The starting design is a nanobody that rests all three CDR loops, and a little framework, against a mostly helical face of its target, a DUF1330 domain-containing protein. Every structure and binding effect here comes from computational prediction, not measurement.

Target sequence: MPKGYWVSVYRTISDPEKLAAYNKLARQAVQPWGGRTLVRGGRVVAHDAGIAERTVLVEFDSFEQAVAARESAAYQEALVALSDGVERDFRIVEGID

Starting nanobody: QVQLQESGGGLVQAGGSLRLSCAASGTTSNILEMGWYRQAPGKEREFVAAIIPNGGTNYADSVKGRFTISRDNAKNTVYLQMNSLKPEDTAVYYCAVLKFAGSRYRVEKYWGQGTQVTVSS

In silico complex, binder last:
Amino acid sequence: MPKGYWVSVYRTISDPEKLAAYNKLARQAVQPWGGRTLVRGGRVVAHDAGIAERTVLVEFDSFEQAVAARESAAYQEALVALSDGVERDFRIVEGID
Amino acid sequence: QVQLQESGGGLVQAGGSLRLSCAASGTTSNILEMGWYRQAPGKEREFVAAIIPNGGTNYADSVKGRFTISRDNAKNTVYLQMNSLKPEDTAVYYCAVLKFAGSRYRVEKYWGQGTQVTVSS
Repeated sequence: MPKGYWVSVYRTISDPEKLAAYNKLARQAVQPWGGRTLVRGGRVVAHDAGIAERTVLVEFDSFEQAVAARESAAYQEALVALSDGVERDFRIVEGID
Repeated sequence: QVQLQESGGGLVQAGGSLRLSCAASGTTSNILEMGWYRQAPGKEREFVAAIIPNGGTNYADSVKGRFTISRDNAKNTVYLQMNSLKPEDTAVYYCAVLKFAGSRYRVEKYWGQGTQVTVSS
């Protein structure tokens, strides 16, 4: 069964305190869904239209789990805390077998 | 397509306990999460607790250690055991269910009508 992934590529972090609050809540929110963070703001090299800003990658056992986790009650609370504190490209993508 | 029936609300003294129940009926396949929210007068609805099919749970910080969410998969019923109740727990408590809407890309949320919990000091 293909894995599911959250790919979060940041463009602007205008409120670091909102981001910190979000990160705490989001880490707790993904645990029941089996979310495993593979990349959390490590070094970035950007090419073409890429932006050398914070990137986060979370792996789930399936695409369906990744979709459900984002819609979960606990994650939606994390989004409330994030509010307008960042601008990011957030994608949920299916991996290969 | 999912109907939610809540029960167990009422008036209780501070320090007391209540157990809320919510039974889901209708098209209950593909339920992803069952949970509880609450809304006090003049405030926005806030998350309380949620549980998913594998038994994983999440709680709001304000209720951790006092409230326990559980479920009976055979009955599609979720429970909220509320202990050590405080006046600030006074609210209408809403059951919520999250499920896939036939496709694995679309998620729908269903709400109960709410049950009043009043904690007197």

Numbering runs sequentially along each chain, not by an antibody scheme. CDR1 lies near target Trp33, Ala68 and Ala73, CDR2 covers target Pro32, and CDR3 follows the target helix from Phe63 to Glu71. Each round tests one substitution in the parent sequence, the best design so far, and only improvements are carried forward.

Binder Val107, in CDR3, rests against target Glu71. Does binding drop when it becomes Thr? No, it is predicted to climb, and Thr107 joins the parent sequence. The Glu71 contact remains, so a hydroxyl probably suits this charged neighbour better than a methyl does.

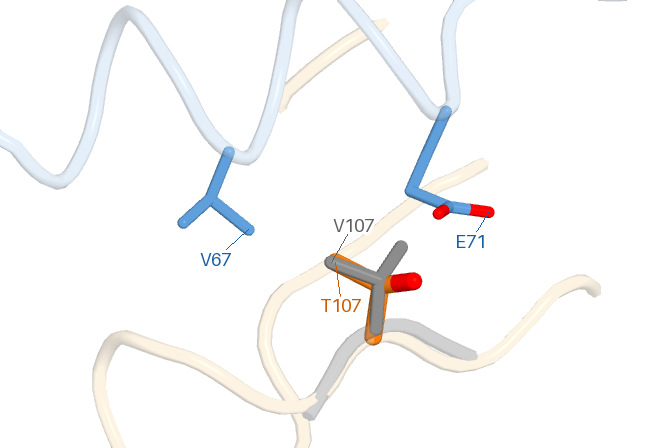
Val107 to Thr, with the old side chain gray, the new one orange, and target Val67 and Glu71 blue. Only one of the repeated predictions is pictured each time, with dashes for its possible hydrogen bonds; a bond that most other predictions lack is treated as absent in the text.

Binder Phe100, in CDR3, touches target Glu64 and Val67. Is it true that Phe100 to Arg leaves binding unaffected? Yes, predicted binding is essentially unchanged. Arg keeps only Glu64, and binder Leu32 loses target Ala68. A favorable charge may offset the lost packing.

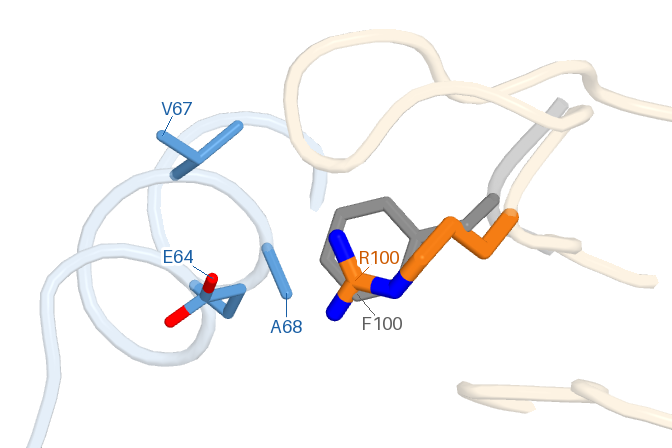
Phe100 to Arg beside target Glu64, Val67 and Ala68.

Binder Thr107 contacts target Glu71. Will the target be bound less tightly after Thr107 to Ile? Yes, less tightly, by prediction. Ile reaches target Val67 and Ala68 as well, but the extra packing apparently cannot replace a small polar group beside Glu71.

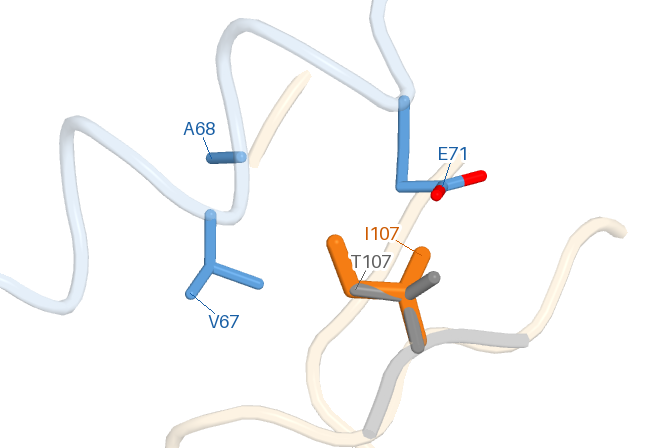
Thr107 to Ile beside target Val67, Ala68 and Glu71.

In CDR1, binder Glu33 touches target Trp33, Ser72 and Ala73, and hydrogen bonds to the Ala73 backbone. Does Glu33 to Phe give a better, worse or equivalent binder? A far worse one is predicted, with no reliable placement on the target. A bulky ring that cannot hydrogen bond probably fits this site poorly.

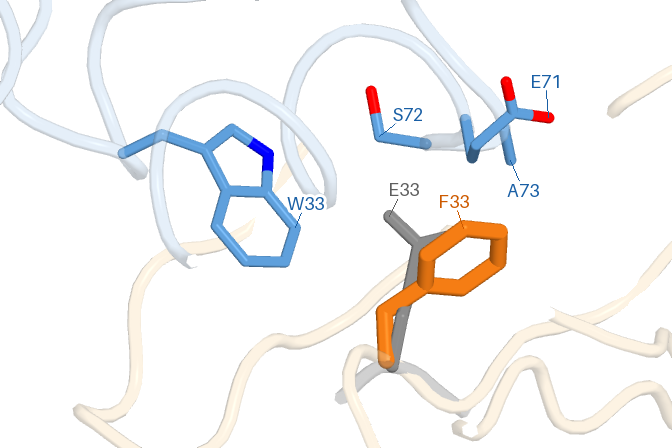
Glu33 to Phe, overlaid on the parent's pose, with target Trp33, Glu71, Ser72 and Ala73.

Should we worry about changing that same Glu33 to Ile? Yes, binding is predicted to worsen sharply, and no dependable pose emerges. Ile is smaller than Phe, which suggests that lost polarity matters beyond bulk.

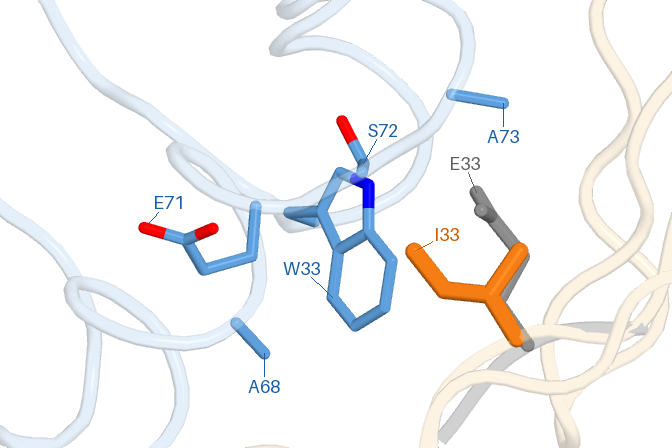
Glu33 to Ile, overlaid on the parent's pose, with target Trp33, Ser72 and Ala73.

Binder Leu98, in CDR3, leans on target Glu71. Does binding drop with Leu98 to Glu? Yes, it drops steeply in the prediction, leaving the pose uncertain. Repulsion between neighbouring carboxylates is the likely cause.

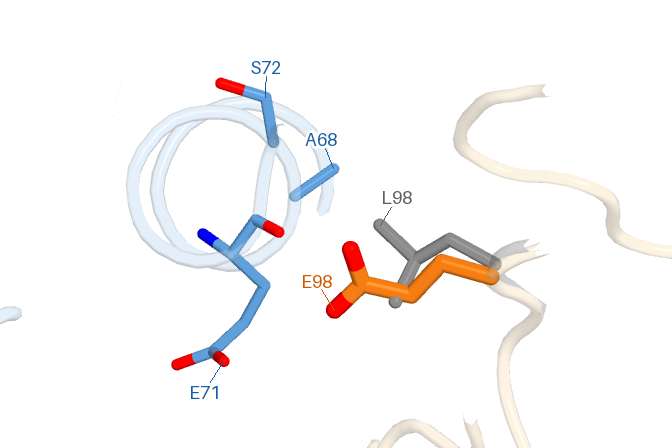
Leu98 to Glu, overlaid on the parent's pose, with target Ala68, Glu71 and Ser72.

In CDR2, binder Asn58 hydrogen bonds to the backbone of target Gln28 and touches Pro32 and Ala74. Would Asn58 to Asp leave binding unaffected? No, predicted binding falls greatly, and the nanobody finds no convincing position. Asp has a similar shape, but probably presents a negative charge where a backbone carbonyl needs a hydrogen bond donor.

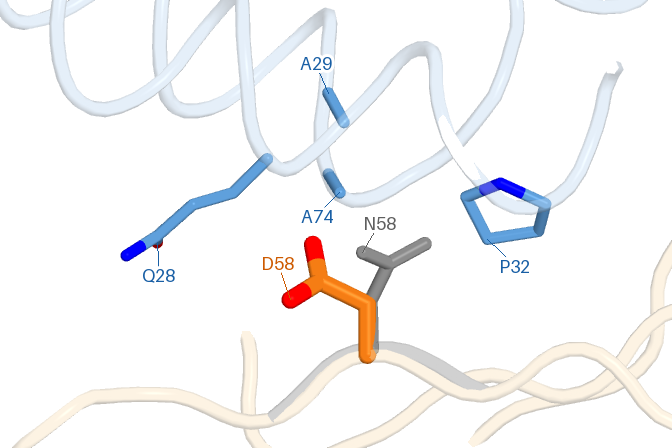
Asn58 to Asp, overlaid on the parent's pose, with target Gln28, Ala29, Pro32 and Ala74.

Binder Leu32, in CDR1, touches target Ala68. Will the target be held less tightly after Leu32 to Phe? No, more tightly, the model predicts, and Phe32 enters the parent sequence. The ring spans target Trp33, Ala68 and Glu71, plausibly filling space that Leu leaves open. Binder Arg104 also gains contact with target Phe63 and a salt bridge to Glu94, while binder Glu33 and Leu98 lose target Trp33 and Glu71, respectively.

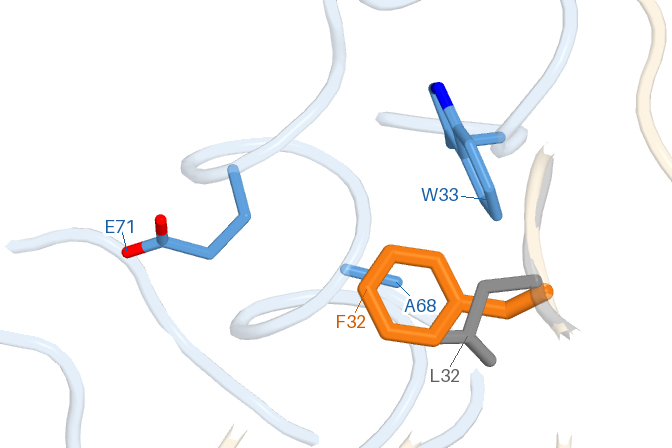
Leu32 to Phe beside target Trp33, Ala68 and Glu71.

Binder Glu33 now touches target Ser72 and still bonds to the Ala73 backbone. Evaluate Glu33 to Asn: better, worse or equivalent? Far worse, by prediction, with no trustworthy pose. Polarity alone seems insufficient, so the site probably needs the reach or charge of Glu.

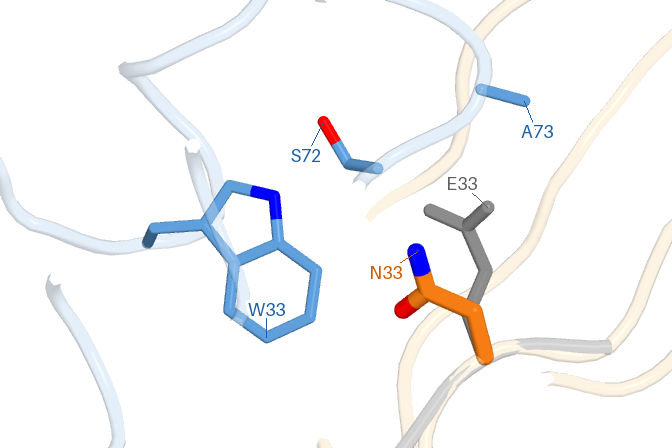
Glu33 to Asn, overlaid on the parent's pose, with target Trp33, Ser72 and Ala73.

Binder Phe32 lies against target Trp33, Ala68 and Glu71. Is Phe32 to Asn cause for concern? Yes, binding is expected to weaken greatly. Asn keeps only Ala68, although binder Glu33 regains target Trp33 and binder Leu98 regains target Glu71. The ring's broad surface appears to matter more than those recovered contacts.

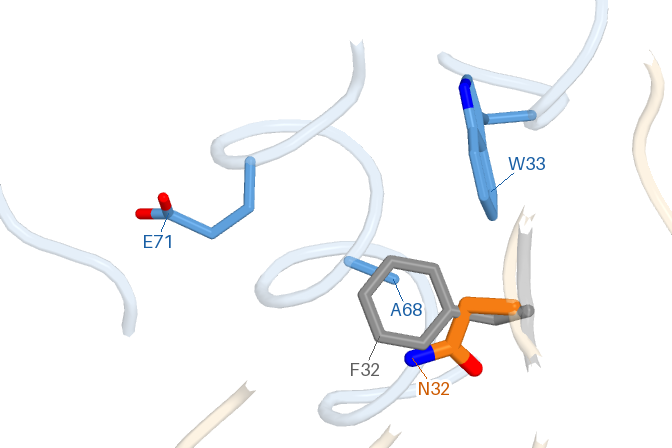
Phe32 to Asn beside target Trp33, Ala68 and Glu71.

Binder Thr57, in CDR2, only grazes target Pro32. Does binding drop with Thr57 to Tyr? No, it holds steady in the model. Tyr makes just as little contact, probably because the side chain points away from the interface.

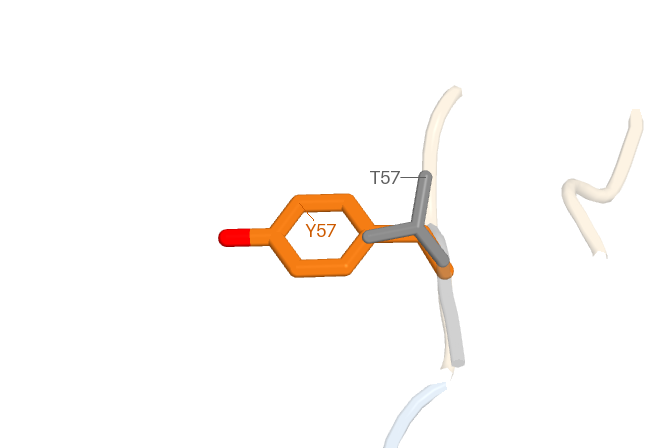
Thr57 to Tyr, with no target residue close enough to draw.

Binder Asn58 still bonds to the backbone of target Gln28. Is it true that Asn58 to Ile makes no difference? No, predicted binding drops. Ile preserves the packing against target Pro32 and Ala74 but loses the hydrogen bond, which likely explains the decline.

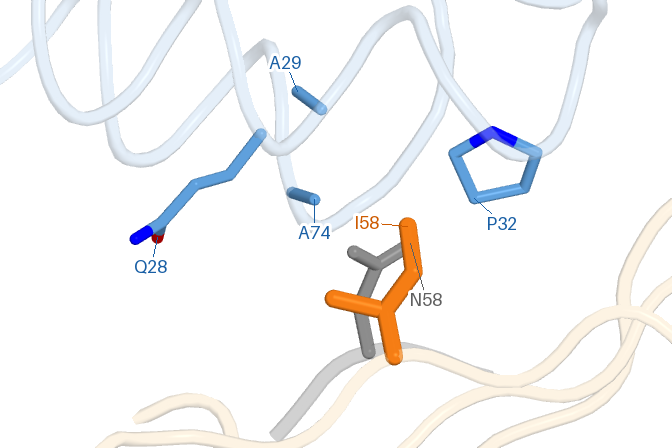
Asn58 to Ile beside target Gln28, Ala29, Pro32 and Ala74.

Binder Ile52, in CDR2, covers target Pro32 and Trp33. Will the target be bound less tightly after Ile52 to Gly? Yes, a looser hold is predicted. Gly scarcely reaches Trp33, and although binder Glu33 and Pro53 now meet that ring, binder Asn54 and Asn58 lose their hydrogen bonds to the target backbone. Ile may both supply hydrophobic packing and steady the loop.

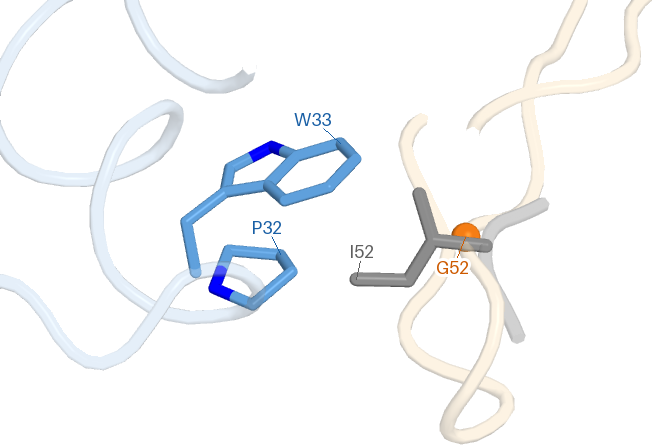
Ile52 to Gly beside target Pro32 and Trp33.

Binder Tyr105, in CDR3, sits against target Phe63. Is the Tyr105 to Phe variant better, worse or equivalent? Equivalent, as modelled. The contact survives, so the hydroxyl seems dispensable.

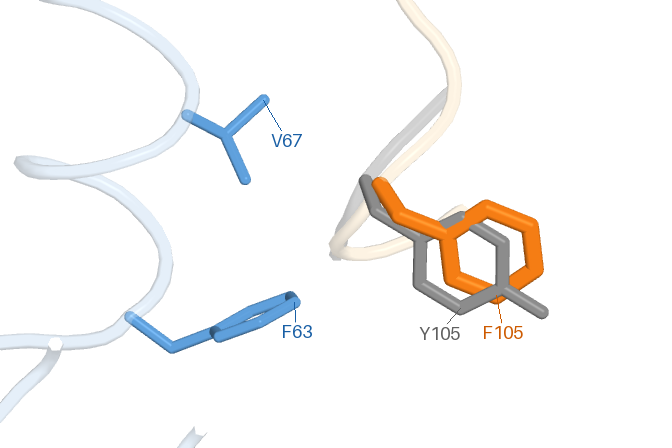
Tyr105 to Phe beside target Phe63 and Val67.

Binder Thr57 remains at the fringe of target Pro32. Should we fear that Thr57 to Phe will wreck binding? No, it is predicted to leave binding alone. Phe also just brushes Pro32, consistent with a peripheral position. Binder Asn54 loses its bond to that residue's backbone at no evident cost.

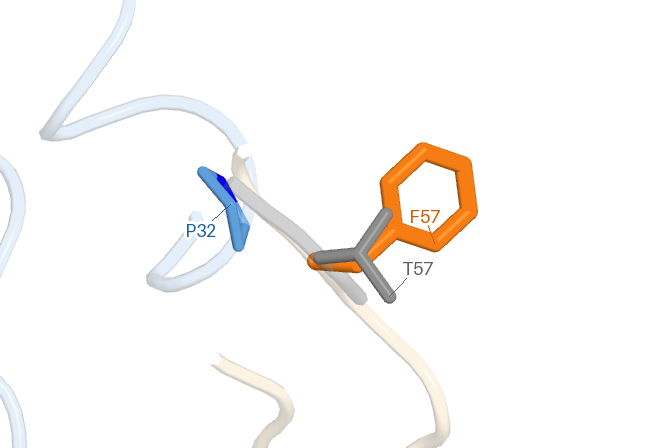
Thr57 to Phe near target Pro32.

Return to binder Tyr105, against target Phe63. Does binding drop when it becomes Leu? No, the prediction holds steady. Leu retains the contact, suggesting that an aromatic ring is unnecessary. Meanwhile, binder Arg104 loses target Phe63 and its salt bridges to Glu64 and Glu94.

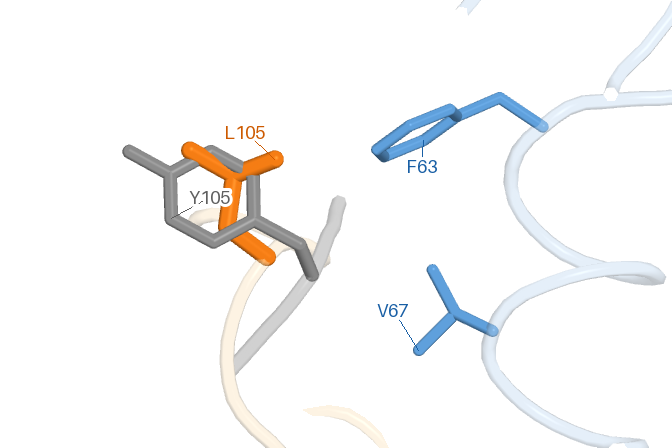
Tyr105 to Leu beside target Phe63 and Val67.

Binder Asn58 engages target Gln28, Pro32 and Ala74. Would Asn58 to Val leave binding unaffected? No, binding is computed to drop. Like Ile, Val keeps Pro32 and Ala74 but forfeits the Gln28 hydrogen bond, again pointing to the need for a donor.

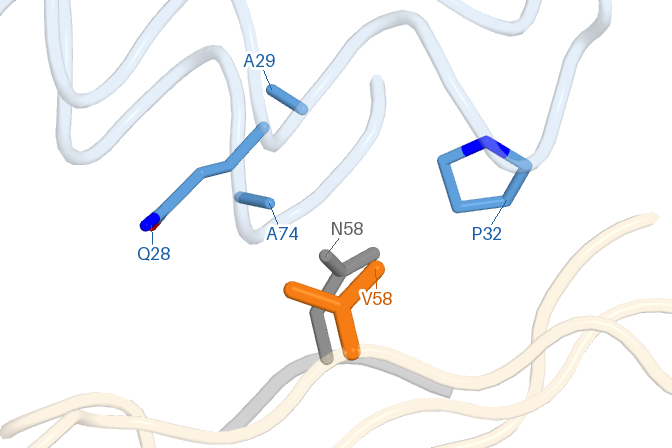
Asn58 to Val beside target Gln28, Ala29, Pro32 and Ala74.

Binder Gly56, in CDR2, hardly contacts target Pro32. Will the target be bound less tightly after Gly56 to Ile? Yes, far less tightly in the prediction, with no settled pose. The contacts do not explain this, though the loop may need a backbone shape or clearance that Gly allows.

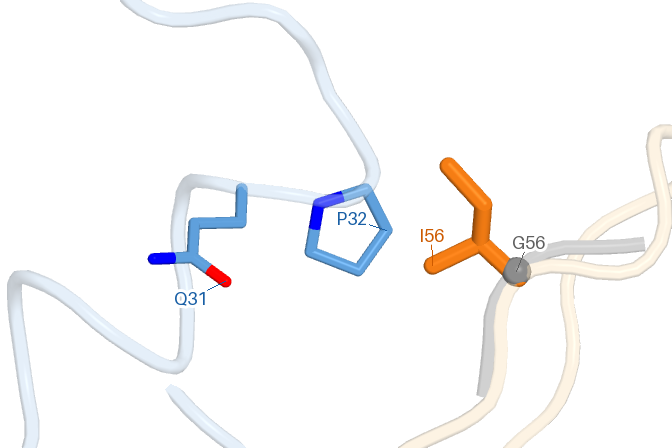
Gly56 to Ile, overlaid on the parent's pose, with target Gln31 and Pro32.

Binder Arg104, in CDR3, touches target Phe63 and Glu64 and forms salt bridges with Glu64 and Glu94. Evaluate Arg104 to Ser: better, worse or equivalent? Equivalent, by prediction. Ser still touches Phe63 and Glu64, and the lost salt bridges may be too exposed to water to contribute much.

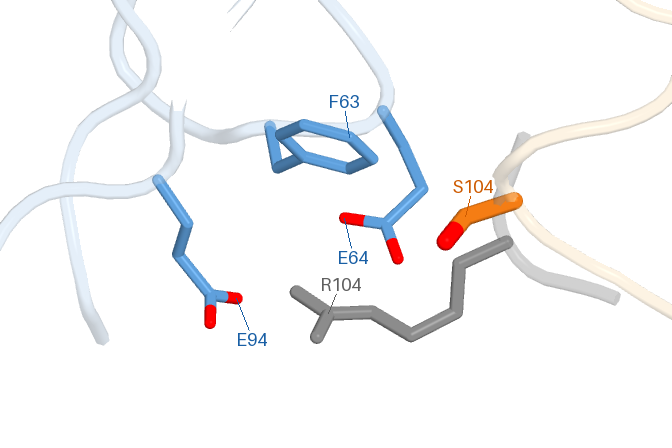
Arg104 to Ser beside target Phe63, Glu64 and Glu94.

The best design overall carries Val107 to Thr and Leu32 to Phe. It is predicted to bind better than the starting nanobody, with moderate confidence in the modelled interface.

Final nanobody: QVQLQESGGGLVQAGGSLRLSCAASGTTSNIFEMGWYRQAPGKEREFVAAIIPNGGTNYADSVKGRFTISRDNAKNTVYLQMNSLKPEDTAVYYCAVLKFAGSRYRTEKYWGQGTQVTVSS

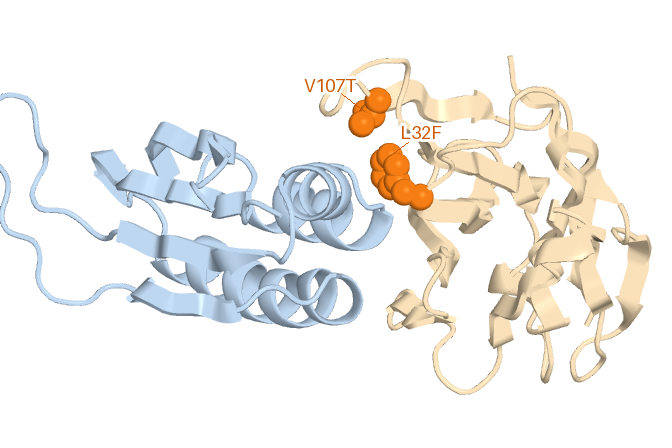
The final complex, with the target pale blue, the binder pale orange, and side chains that differ from the start as orange spheres.

Against this target, the predictions favor hydrophobic cover around target Trp33, supplied by an aromatic ring at binder position 32 and by binder Ile52. They also favor specific partners for the target backbone: binder Glu33 for Ala73, and a donor such as binder Asn58 for Gln28. Near target Glu71, they prefer small, polar Thr at binder position 107 and disfavor a negative charge at 98.

The changes to avoid in the binder are shrinking 32 or 52, replacing Glu33, putting an acidic or hydrophobic residue at 58, and adding bulk at Gly56. Binder positions 57, 100, 104 and 105 tolerate the substitutions tried, though none of those improves predicted binding.